The target was the Halobacterial output domain-containing protein from Natrialbaceae.

Target sequence: MADETHELDRRKETLERLEQLARERWGDEWAIRATHFADGTTQAYVFRSHGIVDDDRNRKTLEQERLYTDGGVVHYRRVHVQQENVVAVLEESESIDN

Starting antibody Fv, with each chain numbered sequentially: VH: QITLKESGPTLVKPTQTLTLTCTVSGFSLTFYGVNWIRQPPGKALEWLGVILSNGRKHYNAAFMSRLTITKDNSKNQVVLTMNNMDPVDTATYYCARSNFFVGPNTFDYWGQGTLVTVSS VL: DIQMTQSPSSLSASVGDRVTITCKASQDVDDNLAWYQQKPGKAPKLLIYDATDRRTGVPDRFSGSGYGTDFTFTISSLQPEDIATYFCQQSESSPMTFGQGTKLEIK

Computed backbone of the complex, before any changes:
């Protein structure tokens, strides 16, 4: 029988780690989403968006900064998104909590 | 522009191994997870598993002993392998993309589906 | 596993009617709930994610509400092209699980 208390602790630690990184980088302007897997890992990301409107067409381009993990290393990406699709990667790096 | 397409349709005999290939276009497997989901005739959808953008895999425990998902980012292919097929595994099999913007493991683009029939 | 129970299993309504479908989770899923439309012979189409957020391009008549275990999907004014089966799906924890579906027909 898996130890449900240890899974809950890992989930909390993962979310708190991302929230702390988001607060350090972006203050209060961010959102968080997560899914928890049976092996105790949590796929999670924090992000913020600010619009880049393309008046030439009826498309909106969003610039979005993301910190995300699936239980391992935290990754950073800054991307442009159109219609729910990443259309460009402007910056990416591996964020390490050291 | 964004598409996923499953190989098939496939007829398999009981105990044989199923192999399905999902070919994707219009997005990179390095940014999105791809899931396998099946629908037995007249029944609810069943999630089988996912291969995430970084290559990490998660499986439904009910299928874990006989299920493998792999990918080749450069070929835009995700492959499902499922051993020891049984007539109860007859279903339409879908591959579907996970989009981080719409929440983890919510499926924003689906393939058309492929029928897998398991019979003697 | 988190079980998703939909109600009703089938529904018949007239064009212009308000249609309501409910979904109950056996455990708390916060707002990690999606709604899909599936027409015969076709793959599901995502309409609502995070319980309330309409996907880009989905008409305003589709909406979702709820948090925790009790969720509602509403079509404010039923159109002929809305004939389909509708499913909820939770993404709080694996395995991802789906409701059994609600078949919607026009009278």
């Amino acid at each position: 029988m898996a130890d449900e208390t240890h899974e809950l602790d890992r989930r909390k630690e993962t979310l708190e780690r991302l929230e702390q990184l988001a607060r350090e980088r972006w203050g209060d302007e961010w959102a968080i989403r997560a899914t928890h897997f049976a092996d105790g890992t949590t796929q999670a990301y924090v992000f913020r968006s600010h619009g880049i409107v393309d008046d030439d067409r009826n498309r909106k381009t969003l610039e979005q900064e993301r910190l995300y993990t699936d239980g391992g290393v935290v990754h950073y990406r800054r991307v442009h998104v159109q219609q729910e699709n990443v259309v460009a990667v402007l910056e990416e790096s591996e964020s390490i909590d050291n | 522009q964004i598409t996923l397409k499953e190989s098939g349709p496939t007829l398999v005999k009981p105990t044989q191994t199923l192999t399905l290939t999902c070919t994707v276009s219009g997005f990179s497997l390095t940014f999105y997870g791809v899931n396998w989901i099946r629908q037995p005739p007249g029944k609810a959808l069943e999630w089988l598993g996912v291969i995430l953008s970084n290559g990490r895999k998660h499986y439904n425990a009910a299928f874990m002993s006989r299920l493998t998902i792999t990918k080749d980012n450069s070929k835009n292919q995700v492959v499902l392998t499922m051993n020891n097929m049984d007539p109860v595994d007859t279903a339409t099999y879908y591959c579907a993309r996970s989009n981080f913007f719409v929440g983890p493991n919510t499926f924003d683009y689906w393939g058309q589906g492929t029928l897998v029939t398991v019979s003697s | 596993d988190i079980q998703m129970t939909q109600s009703p299993s089938s529904l018949s309504a007239s064009v212009g009617d308000r249609v309501t479908i409910t979904c109950k989770a056996s455990q708390d899923v916060d707002d990690n709930l999606a709604w899909y439309q599936q027409k015969p012979g076709k793959a599901p189409k995502l309409l609502i994610y995070d319980a309330t957020d309409r996907r880009t391009g989905v008409p305003d008549r589709f909406s979702g509400s709820g948090y925790g275990t009790d969720f509602t999907f509403t079509i404010s004014s039923l159109q002929p092209e809305d004939i389909a089966t509708y499913f909820c799906q939770q993404s709080e924890s694996s395995p991802m699980t789906f409701g059994q579906g609600t078949k919607l027909e026009i009278k």

All structures and binding changes described here were computed predictions, not measurements.

## Mutant 1: heavy-chain F31→N

Heavy-chain F31→N, in CDR-H1, reduced predicted binding relative to the starting design, which remained the parent sequence. The phenylalanine had rested against target R77, V86 and V89, whereas the mutant could not be placed on the target with confidence. A small polar amide was probably a poor match for this valine-lined patch.

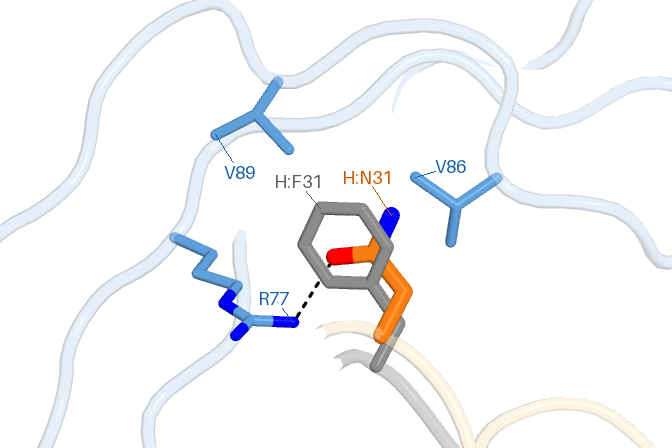
Heavy-chain F31→N is shown with the old side chain in gray, the new one in orange, and target R77, V86 and V89 in blue. Each close-up shows one of several predicted models, with close polar atoms joined by dashes; the text goes by what most predictions agree on, which may be fewer bonds.

## Mutant 2: heavy-chain G33→D

Heavy-chain G33→D, also in CDR-H1, improved predicted binding and was carried forward. Glycine had made no lasting contact, while aspartate hydrogen-bonded to target Q43. Elsewhere, heavy-chain W47 came against target F37, and light-chain S94 lost its hydrogen bond to the backbone of target A38. The gain plausibly came from giving the glutamine amide a new polar partner.

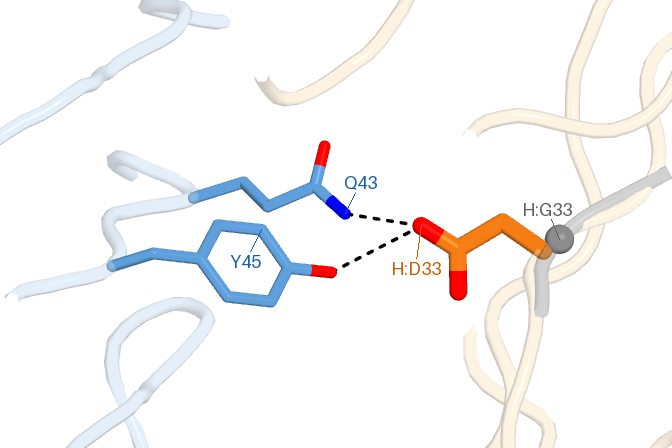
Heavy-chain G33→D is shown with target Q43 and Y45.

## Mutant 3: heavy-chain H58→V

With heavy-chain H58→V in CDR-H2, the mutant scored far below the parent sequence and was dropped. Histidine had lain against target F37, and no reliable bound arrangement emerged with valine. A short, branched side chain may have been unable to meet the phenyl ring as the flat imidazole did.

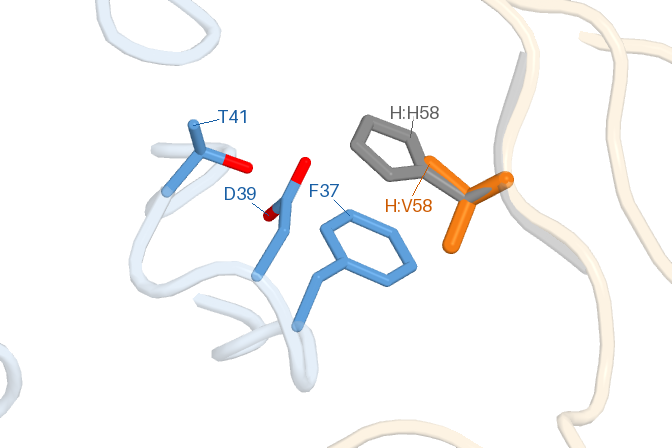
Heavy-chain H58→V is overlaid on the parent's pose, with target F37, D39 and T41.

## Mutant 4: heavy-chain S53→E

The CDR-H2 replacement heavy-chain S53→E was predicted to improve binding and joined the parent sequence. Serine had only grazed target Y68, but glutamate formed a salt bridge with target R77. Its extra length and negative charge apparently let it engage a basic residue beyond the reach of serine.

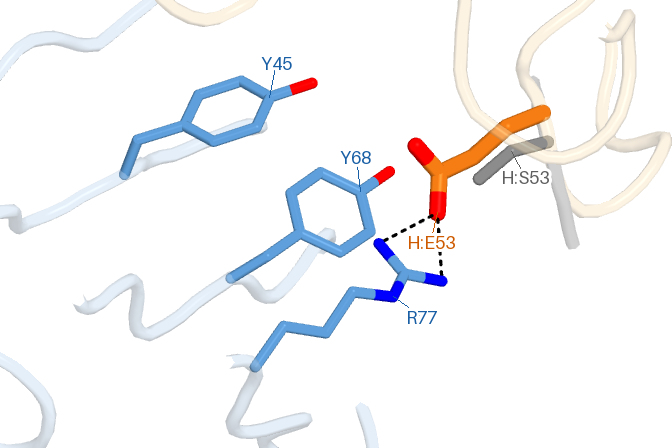
Heavy-chain S53→E is shown with target Y45, Y68 and R77.

## Mutant 5: light-chain S94→M

Light-chain S94→M, in CDR-L3, greatly reduced predicted binding and was not kept. Serine had sat against target F37 while its backbone hydrogen-bonded to that of target H36. The methionine mutant gave no trustworthy model of the complex. Backbone pairing holds chains close together, so there may have been little room for a longer side chain.

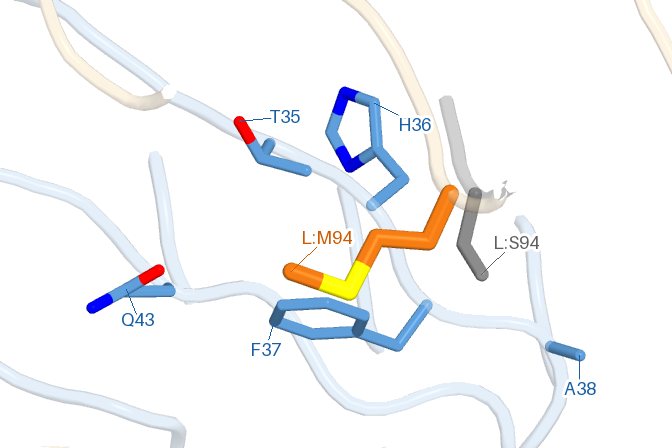
Light-chain S94→M is overlaid on the parent's pose, with target T35, H36, F37, A38 and Q43.

## Mutant 6: light-chain S94→R

At the same position, light-chain S94→R scored far below the parent sequence, so serine stayed. Where serine had met target H36 and F37, the placement of the arginine mutant was too uncertain to assign contacts. Similar losses with a neutral and a charged side chain pointed to size more than charge.

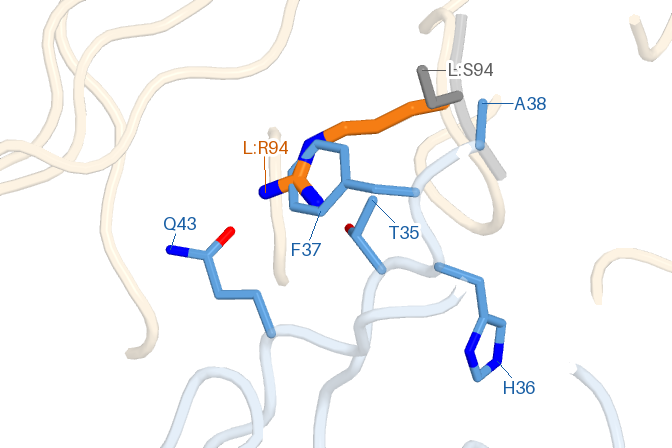
Light-chain S94→R is overlaid on the parent's pose, with target T35, H36, F37, A38 and Q43.

## Mutant 7: light-chain T52→D

Predicted binding was essentially unchanged by light-chain T52→D in CDR-L2, and the parent sequence was retained. Neither residue made a persistent contact with the target, so the added charge presumably had no partner. Heavy-chain W47 lost its contact with target F37 at no evident cost.

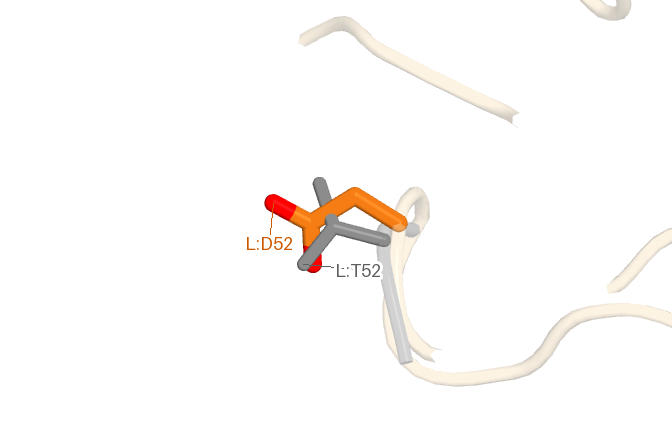
Light-chain T52→D is shown with no target residue near enough to draw.

## Mutant 8: light-chain D53→I

Light-chain D53→I, next along CDR-L2, scored about level with the parent sequence and was not adopted. Both side chains merely brushed target R33. That an acid could be exchanged for a hydrocarbon so near an arginine suggested that this peripheral position contributed little.

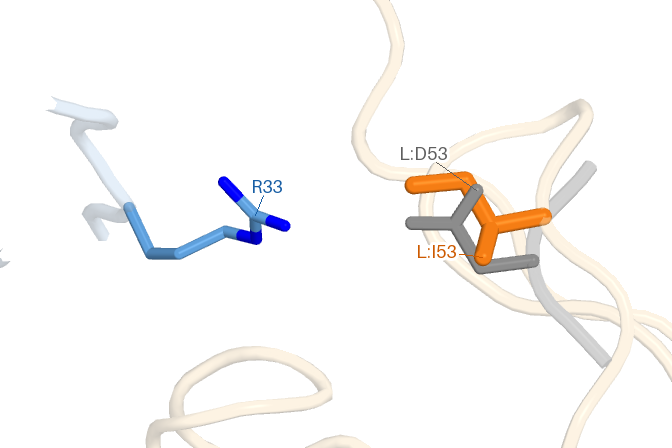
Light-chain D53→I is shown with target R33.

## Mutant 9: heavy-chain H58→D and P104→S

Together, heavy-chain H58→D in CDR-H2 and P104→S in CDR-H3 were predicted to impair binding, and neither was kept. Aspartate still lay against target F37, as histidine had. Proline had nestled among target R33, A34, T35, Q43 and Y45, with a backbone hydrogen bond to T35, whereas serine only skimmed R33, A34 and T35.

Heavy-chain D33 also lost its hydrogen bond to target Q43, and heavy-chain W47 and V50 parted from target F37. New contacts from heavy-chain R56, F101 and V102 to target T41, R66 and E84, respectively, did not compensate. Losing the snug, rigid proline ring was a likely cause, but the two replacements were not tested separately.

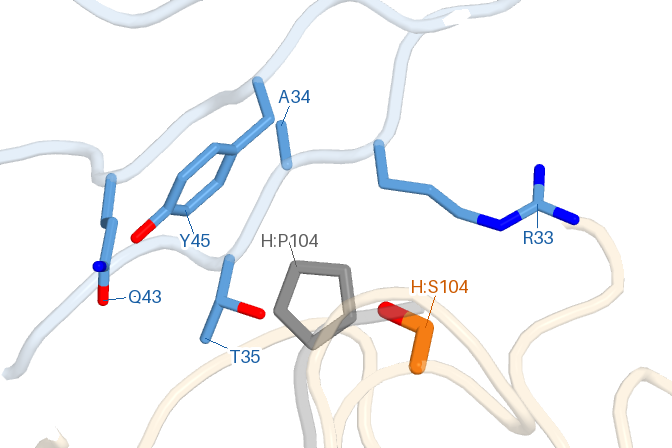
Heavy-chain P104→S is shown with target R33, A34, T35, Q43 and Y45.

## Mutant 10: heavy-chain N54→S

The mutant carrying heavy-chain N54→S in CDR-H2 scored above the parent sequence and took its place. Asparagine and serine each hydrogen-bonded to target D70, so the contacts did not explain the gain. The shorter side chain may simply have made that bond with less strain.

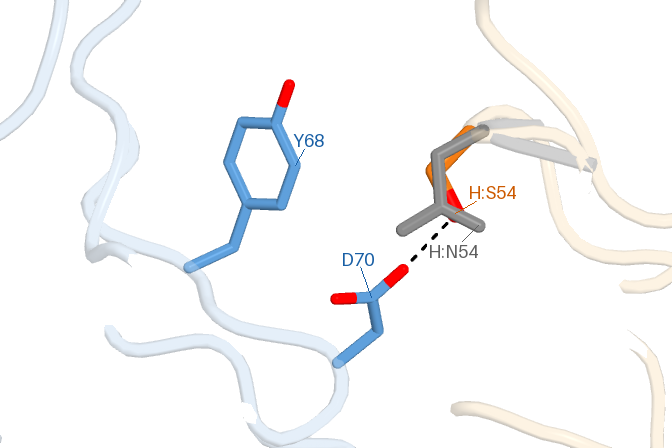
Heavy-chain N54→S is shown with target Y68 and D70.

## Mutant 11: heavy-chain D33→E and light-chain S94→N

Combining heavy-chain D33→E in CDR-H1 with light-chain S94→N in CDR-L3 sharply reduced predicted binding, and both were discarded. Glutamate preserved the hydrogen bond to target Q43. In this parent, light-chain S94 had bonded to the backbones of target H36 and A38 and pressed against F37, but asparagine kept only a glancing contact with F37.

Heavy-chain V50, F100 and P104 also lost contact with target F37, F47 and A34, respectively. The lost backbone pairing fitted the earlier sensitivity of light-chain position 94, although a cost from the glutamate could not be excluded.

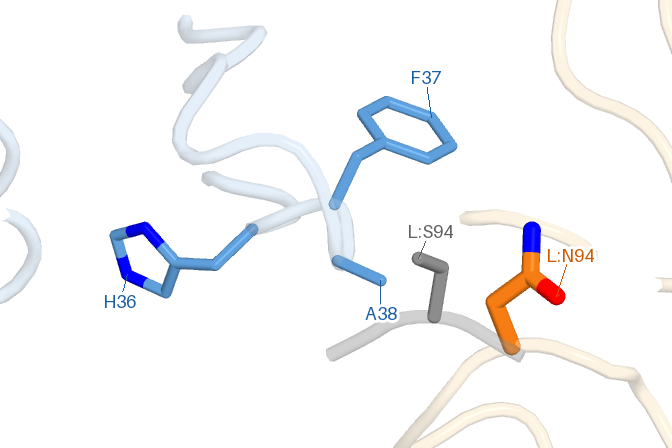
Light-chain S94→N is shown with target H36, F37 and A38.

## Mutant 12: heavy-chain F31→I and N99→G

Heavy-chain F31→I in CDR-H1 and N99→G in CDR-H3 jointly improved predicted binding, and both entered the parent sequence. Of the phenylalanine's contacts with target R77, V86 and V89, isoleucine retained only V86. Position 99 stayed marginal, with asparagine just reaching target E84 and glycine just reaching target Y45.

The neighboring heavy-chain F100 shifted from target Y45 and F47 to V79 and V86. Heavy-chain E53 gained a salt bridge with target R66, while heavy-chain R56 ceased to lie closely against target D70. Glycine may have let CDR-H3 settle differently while isoleucine, unlike the earlier asparagine, kept position 31 nonpolar. Neither replacement could be credited alone.

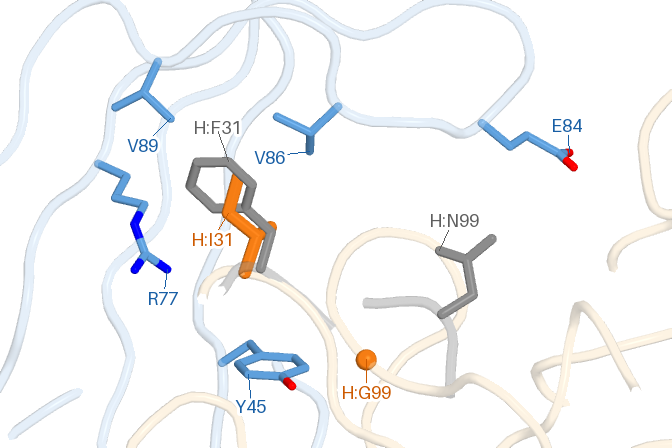
Heavy-chain F31→I and N99→G are shown with target Y45, R77, E84, V86 and V89.

## Mutant 13: heavy-chain T30→Q

Heavy-chain T30→Q, in CDR-H1, left predicted binding about the same and was not carried forward. Both residues hydrogen-bonded to target R77 through their own backbone, which probably explained why the side chain made little difference.

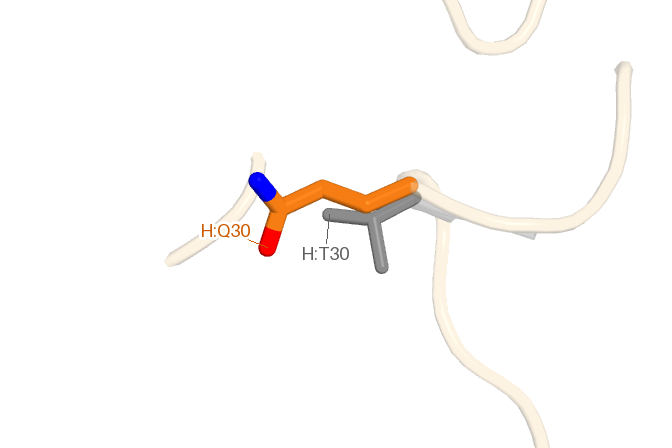
Heavy-chain T30→Q is shown without any target residue drawn.

## Mutant 14: heavy-chain F100→E and light-chain S94→W

Heavy-chain F100→E in CDR-H3, paired with light-chain S94→W in CDR-L3, scored far below the parent sequence and was set aside. Phenylalanine had leaned on target R66, V79 and V86. Glutamate gave up V79 but formed salt bridges with target R66 and R77, and it met target Y45 through both packing and a backbone hydrogen bond.

Tryptophan kept the serine's backbone pairing with target H36 and its contact with F37, but lay against A38 without hydrogen-bonding to it. These contacts did not readily explain so large a loss. Burying a charge beside target V86, crowding at light-chain position 94, or both may have outweighed the salt bridges.

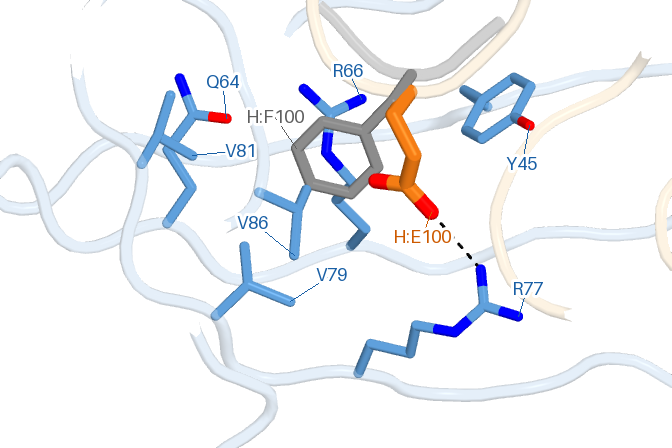
Heavy-chain F100→E is shown with target Y45, Q64, R66, R77, V79, V81 and V86.

## Mutant 15: light-chain E92→W and S94→F

The CDR-L3 replacements light-chain E92→W and S94→F were predicted to impair binding severely, leaving the parent sequence as it was. Both positions kept their backbone pairing with target H36, and tryptophan added packing against that residue. Phenylalanine still touched target F37 but lacked the serine's hydrogen bond to the A38 backbone.

Heavy-chain V50 and L52 lost their packing with target F37 and Q43, respectively, and heavy-chain E53 lost its salt bridge with target R66. Heavy-chain F101 gained contact with target Q64, while heavy-chain D108 approached the like-charged target E84. Bulk in CDR-L3 may have shifted the whole interface, though each replacement's share was unresolved.

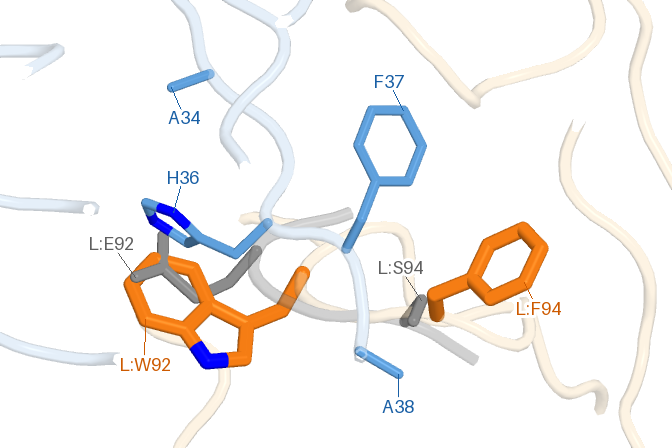
Light-chain E92→W and S94→F are shown with target A34, H36, F37 and A38.

## The best design and what the predictions favored

Mutant 12 was the best design overall and scored far above the start, with a moderately confident predicted interface. It carried heavy-chain F31→I, G33→D, S53→E, N54→S and N99→G, with the light chain unchanged.

Final sequence: VH: QITLKESGPTLVKPTQTLTLTCTVSGFSLTIYDVNWIRQPPGKALEWLGVILESGRKHYNAAFMSRLTITKDNSKNQVVLTMNNMDPVDTATYYCARSGFFVGPNTFDYWGQGTLVTVSS VL: DIQMTQSPSSLSASVGDRVTITCKASQDVDDNLAWYQQKPGKAPKLLIYDATDRRTGVPDRFSGSGYGTDFTFTISSLQPEDIATYFCQQSESSPMTFGQGTKLEIK

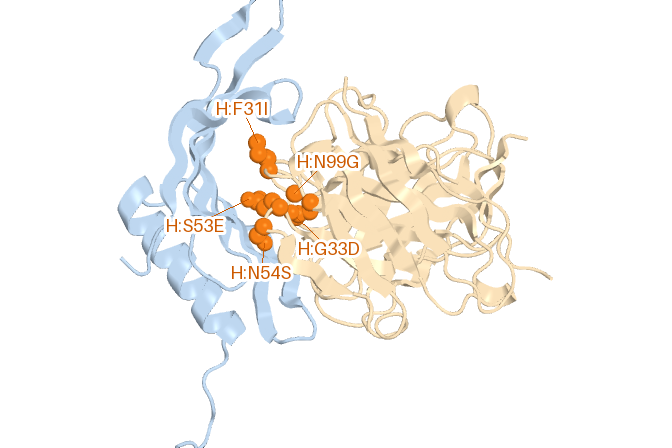
The final complex is shown with the target in pale blue, the binder in pale orange and the side chains that differ from the start as orange spheres.

The predictions favored well-matched polar partners for the target's strands and adjoining loop. These were aspartate at heavy-chain 33 for target Q43, glutamate at heavy-chain 53 for target R66 and R77, and serine at heavy-chain 54 for target D70. Each improved predicted binding as a single replacement. Salt bridges from heavy-chain R56 to target D70, light-chain D50 to target R33 and light-chain R55 to target E84 were present but untested.

Around target V79 and V86, the favored design presented nonpolar heavy-chain I31 and F100, accompanied by G99. It also kept rings at heavy-chain H58, against target F37, and heavy-chain P104, among target R33 to T35, Q43 and Y45. The evidence for heavy-chain I31, G99, F100 and P104 came only from paired replacements.

Along target H36 to A38, the predictions favored close backbone pairing with CDR-L3 and a small serine at light-chain 94. Every mutant with a larger residue there scored far below its parent, although only methionine and arginine were tested alone. They also argued against asparagine at heavy-chain 31 and valine at heavy-chain 58, while the replacements tried at heavy-chain 30 and light-chain 52 and 53 offered no predicted gain.